# Nanobody variants against a BLUF domain-containing protein from Gammaproteobacteria

Target sequence: MPTPASEKQFGNSSEILISKTYLSRAVRPFIEEDLESLLVNCRENNAKVNVTGALLHHNDYFMQLLEGTSVEVEAVYARIAADPRHEVMSILFEDEISARFFPDWSMGYRAANMIPSKALNQVYESAKFDSKRFPINDFLMMFSDDK

Starting nanobody, numbered sequentially like the target: QVQLQESGGGLVQAGGSLRLSCAASGSTSGILLMGWYRQAPGKEREFVAGITINGRTNYADSVKGRFTISRDNAKNTVYLQMNSLKPEDTAVYYCAVFKPEPLPGYPGSFDIKNYWGQGTQVTVSS

The two are predicted to dock like this:
């Protein structure tokens, strides 16, 4: 019986997962049809390369978390960053992760129904984040129904 | 549905320590964040500490260096070690978990449901 050859892709077969979270601003206000089109495209493209994540939309701002291997996340991010309908303002978080936050969603979507006063105001007022300290717990709570 | 059971609250003198526990049961798969909030009389509920499924922690500035959050993922239990307690730490402490749940009728969309415990009283006497 021949031993299976180790035909690995470039890089490690147990490649490290990363999360990349960024803030962007719409060049002009999205109407509902624009947003639906964006979500369909994101979900299709992300699924093809096993990228998962979530998109928060409030007013003119988008906050998006992507997770997957470094190669696929960077490729997806490059496509999104080149979309002329918005301008990336800041990378809020980029690091290795041991587990996906949104493993079942190629792009989960949440419109913010209310502004979490502390976390969201800090993000909006600090359009440029010079610090690498991103309050990840506050970010995840923006996707929750805070009653 | 997720059920949360807090324990470990009580009365302690300033400078003392307490350890809170919160066990999650029920539909606990997919919990991505567990944390502690507190509410003092006449004040709004405020964040104290949180820990993600990846073990990343975050603390309110008022407790940083004194409180330590930890998580046992196998037991779906979160702990809050509270040291150097001050009278200002007196509050009802609530455990919270955050879990994504699909939106009915909207494939690929979700809401993050937040589940709260009933709270445990922490009283720090001077």

All structures and binding outcomes here are computed predictions, not measurements.

## The three binding loops

Q: What is the predicted binding consequence of asparagine in place of the binder's Gly30 (CDR1) and glutamine in place of its Gly108 (CDR3)?

A: Improvement. Gln108 keeps glycine's backbone hydrogen bond to target Arg43 and adds packing against it, while Asn30 only grazes target Asp104. The contacts point to Gln108, though neither change is tested alone. This variant becomes the template, the best design so far, on which new changes are made and judged.

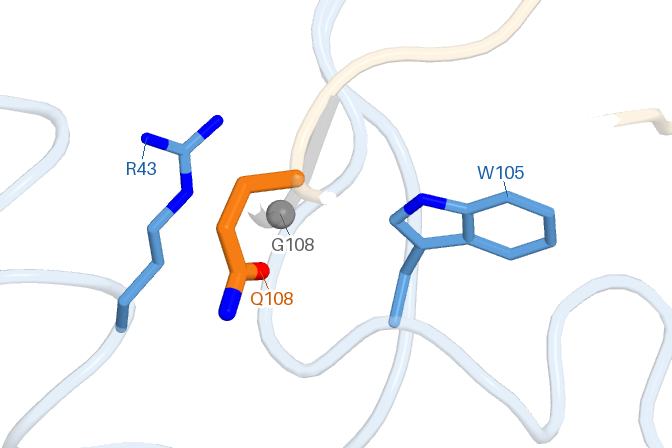
Glutamine in place of Gly108 near target Arg43 and Trp105, with the old side chain gray, the new orange and target residues blue. Only one of the repeated predictions is pictured each time, with dashes for its possible hydrogen bonds; only those that persist from model to model count as bonds in the text.

Q: Would tyrosine in place of Glu101 and tryptophan in place of Ser109, both in CDR3, likely compromise the binder's hold?

A: Yes, the predicted hold loosens. Both original residues merely brush target Trp105, and Ser109 also skims target Tyr109. The variant has no reliable modelled placement, so contacts cannot explain the loss. The template stays.

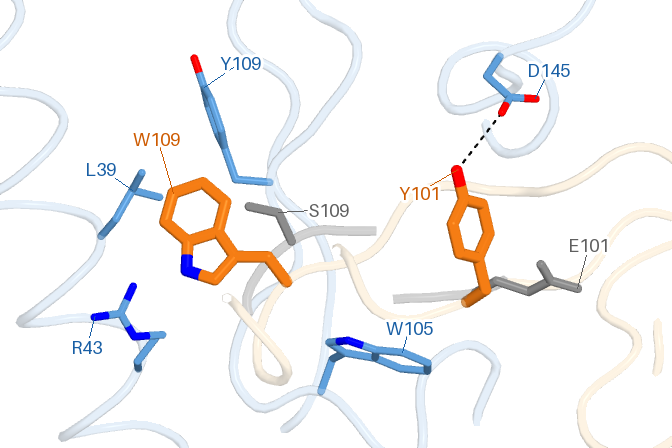
Tyrosine in place of Glu101 and tryptophan in place of Ser109, near target Trp105 and Tyr109.

Q: How do glutamate in place of Leu33 (CDR1) and threonine in place of Arg56 (CDR2) affect affinity?

A: Predicted affinity falls sharply. Leu33 rests against target Asn137 and Met141; Arg56 lies against target Phe93 and Ile136 and forms a salt bridge with target Asp95. No dependable pose emerges. Putting charge on a largely nonpolar patch and removing a salt bridge could each hurt. Both changes are dropped.

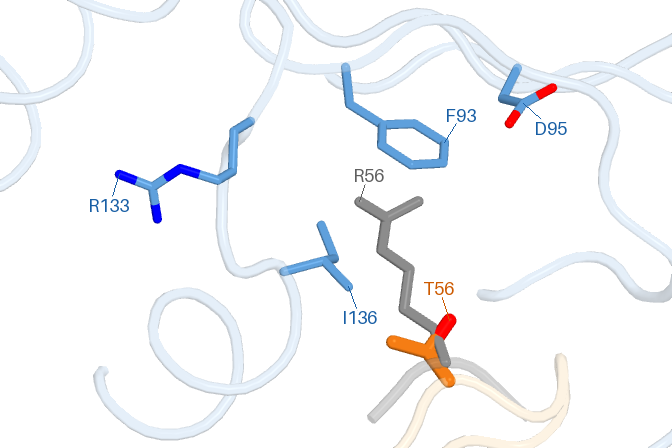
Threonine in place of Arg56, near target Phe93, Asp95 and Ile136.

Q: Would glutamine in place of Ile51 (CDR2) and tryptophan in place of Asp111 (CDR3) strengthen the grip?

A: No, the predicted grip weakens. Ile51 hardly reaches target Asn137, while Asp111 pairs with target Arg110 but sits near the like-charged target Asp145. With the variant's position uncertain, the cause is unresolved. The template stands.

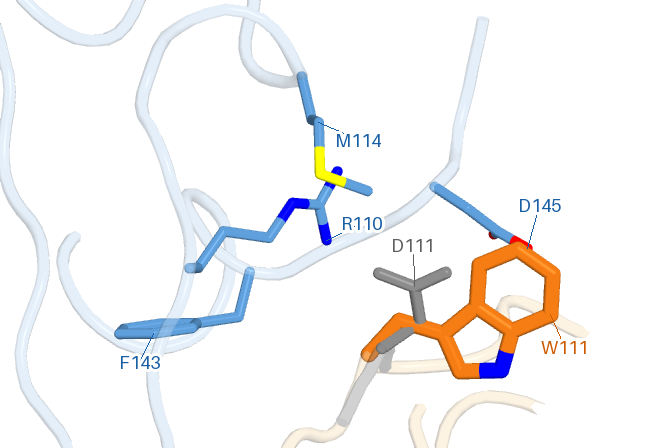
Tryptophan in place of Asp111, near target Arg110 and Asp145.

## CDR2 and the surface around target Phe101

Q: What verdict describes the predicted binding consequence of glutamine in place of Asn54?

A: Decline. Asn54 touches target Ile97 and hydrogen bonds to target Ser98 and the backbone of Ser98 and Ala99. The variant cannot be placed confidently; a longer amide may suit this geometry less well. Asn54 stays.

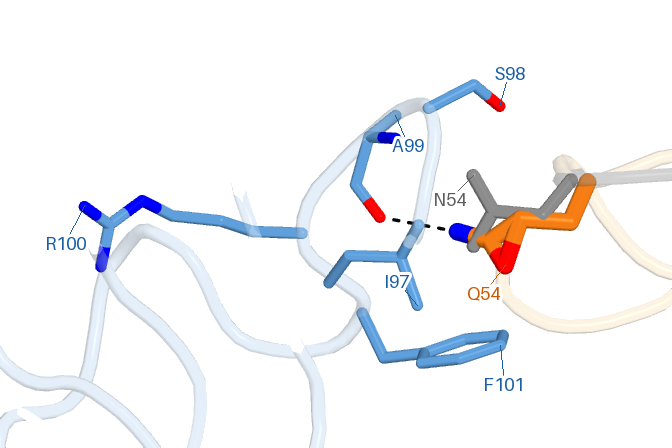
Glutamine in place of Asn54, near target Ile97, Ser98 and Ala99.

Q: Is phenylalanine in place of Thr52 likely to compromise the hold?

A: Yes, severely, in the prediction. Thr52 already sits against target Phe101, and the variant finds no convincing pose, suggesting too little room for a ring. Thr52 is kept.

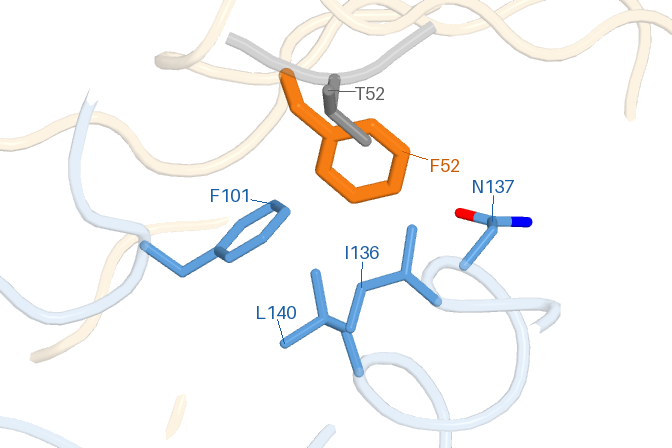
Phenylalanine in place of Thr52, near target Phe101.

Q: What happens to affinity with threonine in place of Leu32 (CDR1) and tyrosine in place of Asn54?

A: Predicted affinity drops steeply. Leu32 nestles among target Phe101, Phe102 and Leu140. Threonine offers less hydrophobic surface, and tyrosine is unlikely to reproduce Asn54's hydrogen bonds. Either could be responsible, and no trustworthy pose is available. Neither is kept.

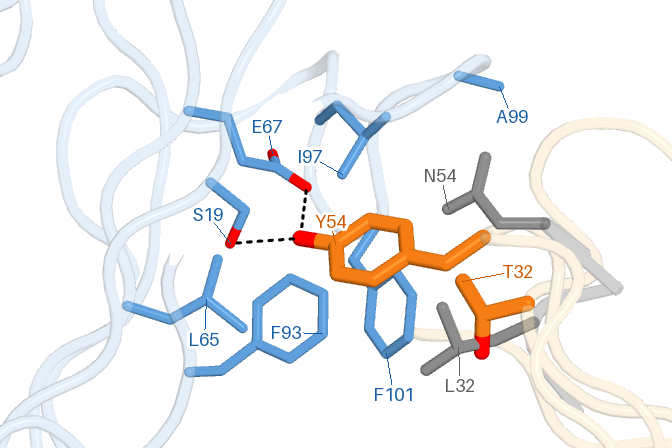
Threonine in place of Leu32 and tyrosine in place of Asn54, near target Ile97, Ala99 and Phe101.

## Around target Asp145 and Asp104

Q: Would arginine in place of Asp111 strengthen the grip?

A: Yes, predicted binding strengthens. The binder gives up its salt bridge with target Arg110 but turns repulsion from target Asp145 into a new bridge, apparently a favorable trade. Arg111 joins the template.

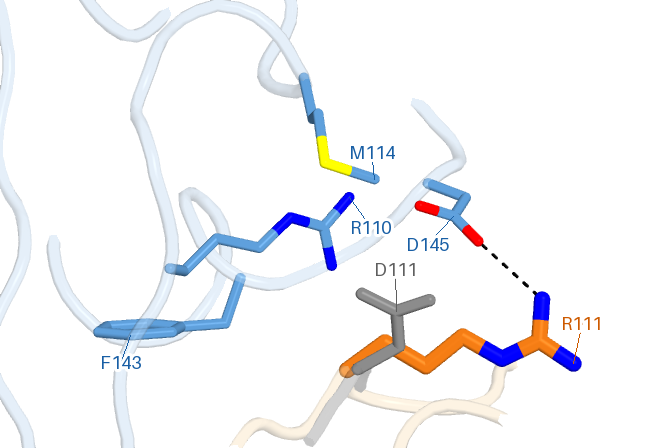
Arginine in place of Asp111, near target Arg110 and Asp145.

Q: What follows for predicted binding from arginine in place of Asn30?

A: Improvement. Asn30 only skims target Pro103 and Asp104. Arginine rests on the proline and forms a salt bridge with the aspartate, so reach and positive charge probably both help. Arg30 is carried forward.

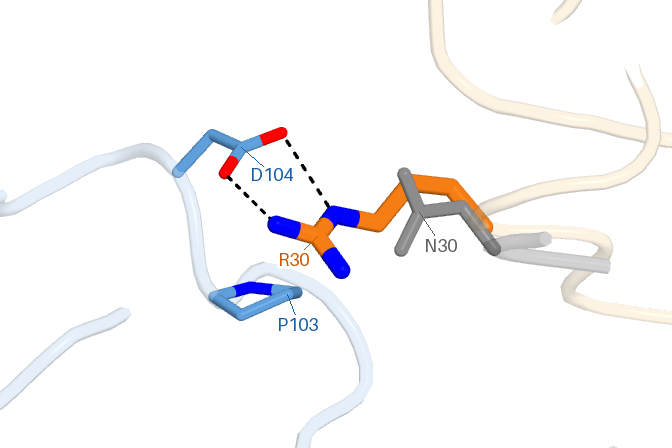
Arginine in place of Asn30, near target Pro103 and Asp104.

## Target residues 136 to 141 and the neighboring surface

Q: Would tyrosine in place of Leu33 and isoleucine in place of Pro100 (CDR3) likely compromise the hold?

A: Unlikely; the hold is predicted to tighten. Leu33 touches only target Met141 in this template, whereas tyrosine's broad ring spans target Ile136, Asn137 and Leu140. Ile100 keeps proline's contacts with target Phe102 and Trp105. Wider coverage is a plausible cause, but the changes are not separated. Both enter the template.

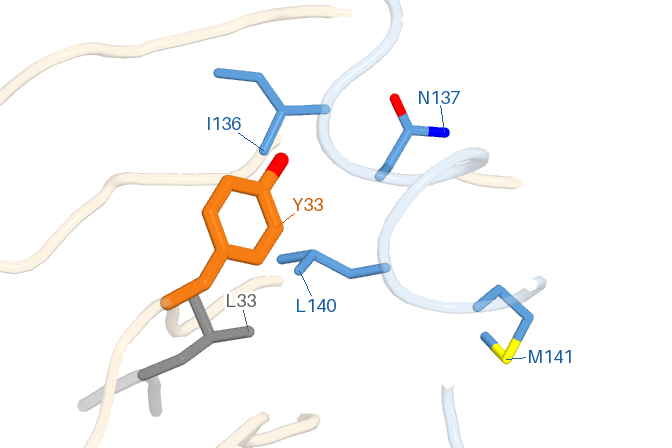
Tyrosine in place of Leu33, near target Ile136, Asn137, Leu140 and Met141.

Q: How does affinity respond to leucine in place of Phe98 and threonine in place of Ser109, both in CDR3?

A: Predicted affinity decreases greatly. Leu98 still meets target Leu140 and Met141, and Thr109 gains packing on target Tyr109, so these contacts do not explain the drop. The binder's Tyr33 loses target Ile136 and Leu140, hinting that Phe98 may support neighboring packing. The template stays.

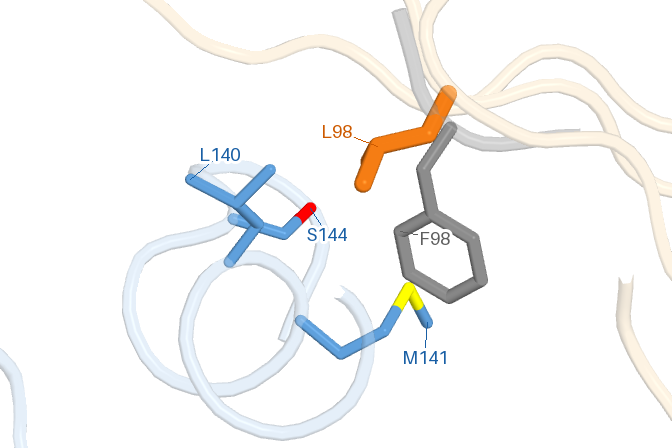
Leucine in place of Phe98, near target Leu140 and Met141.

Q: Would leucine in place of Tyr33 and glutamate in place of Gln108 strengthen the grip?

A: No, the modelled grip weakens. Glu108 keeps glutamine's contacts with target Arg43 and adds a salt bridge, but loses a backbone hydrogen bond to target Tyr109. Leu33 trades tyrosine's broad coverage for target Met141 alone. Either loss may outweigh the bridge. Both changes are discarded.

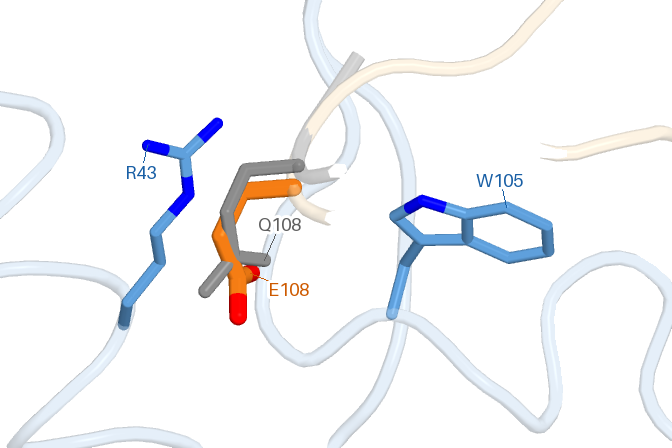
Glutamate in place of Gln108, near target Arg43 and Trp105.

## Target residues 93 to 110

Q: What verdict sums up predicted binding with isoleucine in place of Arg56 and leucine in place of Ser109?

A: Decline, and a large one. Leu109 packs against target Tyr109 and Arg110, but Ile56 gives up target Phe93, Ile136 and Asp95, only grazing target Ile91. The binder shifts, and its Arg30 leaves target Asp104. Both variants lacking Arg56 fare much worse, suggesting an anchor, although each carries a second change. The template is retained.

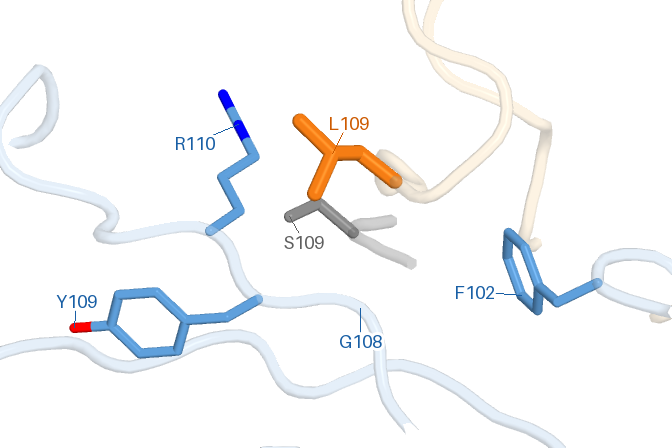
Leucine in place of Ser109, near target Tyr109 and Arg110, with the old binder laid onto the new pose.

Q: Would asparagine in place of Ile53 (CDR2) and glutamate in place of Ser109 likely compromise the hold?

A: Unlikely; the predicted hold tightens. Asn53 keeps target Phe101 but loses target Ala99, and Glu109 settles against target Tyr109. Elsewhere, the binder's Gln108 gains a hydrogen bond to target Arg43, while its Asn54 loses contacts. Threonine and leucine at binder position 109 also reach Tyr109 in losing variants, so the cause remains unclear. Both changes join the template.

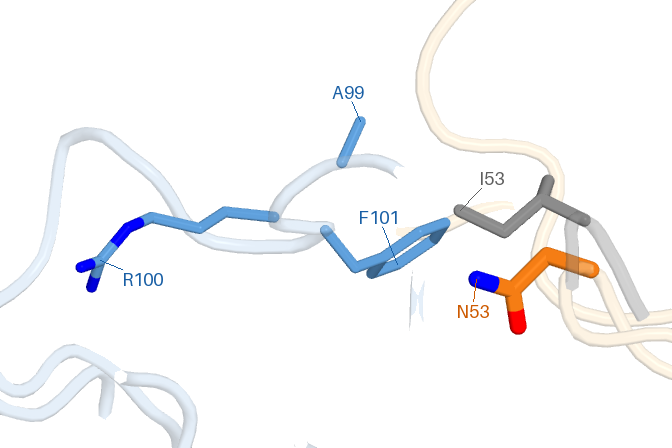
Asparagine in place of Ile53, near target Ala99 and Phe101.

Q: What does arginine in place of the binder's Phe110 (CDR3) do to affinity?

A: Predicted affinity plummets. The ring lies among target Ala54, Trp105, Gly108, Tyr109 and Arg110. Arginine keeps only Trp105 and bridges to target Asp104, while the binder shifts and its Arg56 loses target Asp95. A salt bridge apparently cannot replace this aromatic anchor. Phe110 stays.

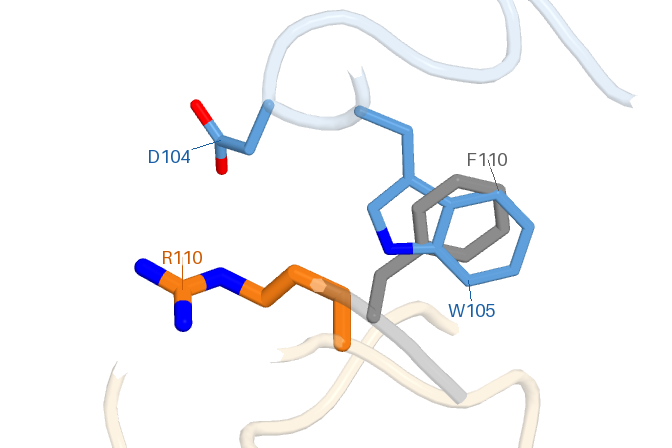
Arginine in place of Phe110, near target Asp104 and Trp105, with the old binder laid onto the new pose.

Q: Would asparagine in place of Arg30 and glutamine in place of Asn54 strengthen the grip?

A: No, the predicted grip slackens. Asn54 has only faint contacts in this template, and Gln54 gains packing on target Ile97 and Phe101 and a hydrogen bond to target Ala99's backbone. Asn30, however, surrenders target Phe101 and the Asp104 salt bridge. That loss is a likely cause, though Gln54 also fares worse alone in an earlier template. Neither change is kept.

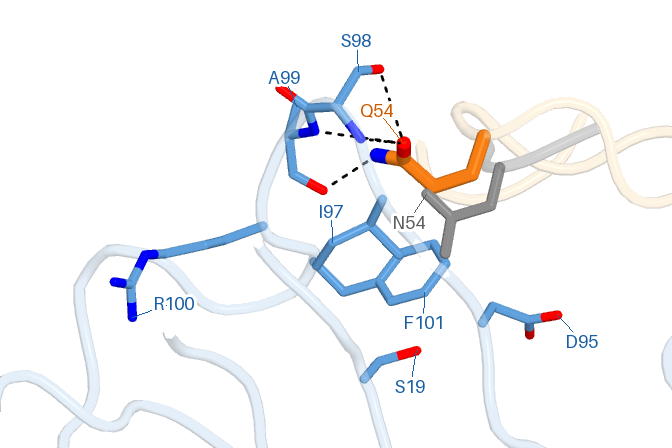
Glutamine in place of Asn54, near target Ile97, Ala99 and Phe101.

## What this target wants

The best design carries Arg30, Tyr33, Asn53, Ile100, Gln108, Glu109 and Arg111. It is predicted to bind far better than the start, with a confidently modelled interface.

Its sequence: QVQLQESGGGLVQAGGSLRLSCAASGSTSRILYMGWYRQAPGKEREFVAGITNNGRTNYADSVKGRFTISRDNAKNTVYLQMNSLKPEDTAVYYCAVFKIEPLPGYPQEFRIKNYWGQGTQVTVSS

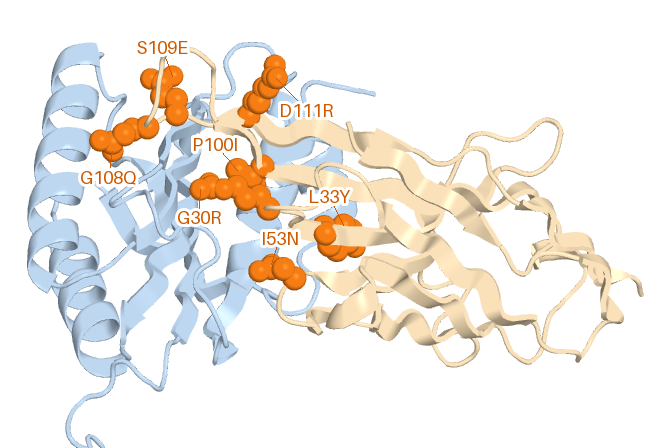
The final complex, with the target pale blue, the binder pale orange and side chains that differ from the start as orange spheres.

The predictions favor a hydrophobic and aromatic center: binder Phe110 beside target Trp105, binder Leu32 and Ile100 against target Phe101, and binder Tyr33 and Phe98 against target Leu140. Around it, they favor arginine at binder positions 30 and 56, facing target Asp104 and Asp95, and glutamine at 108, facing target Arg43. Arginine also beats aspartate at 111, though its bridge to target Asp145 does not persist in the final model. Support for residues changed only in pairs is less certain.

The predictions argue against a bulky ring at binder position 52, longer residues at 54, and trading away the Phe110 ring, even for a salt bridge.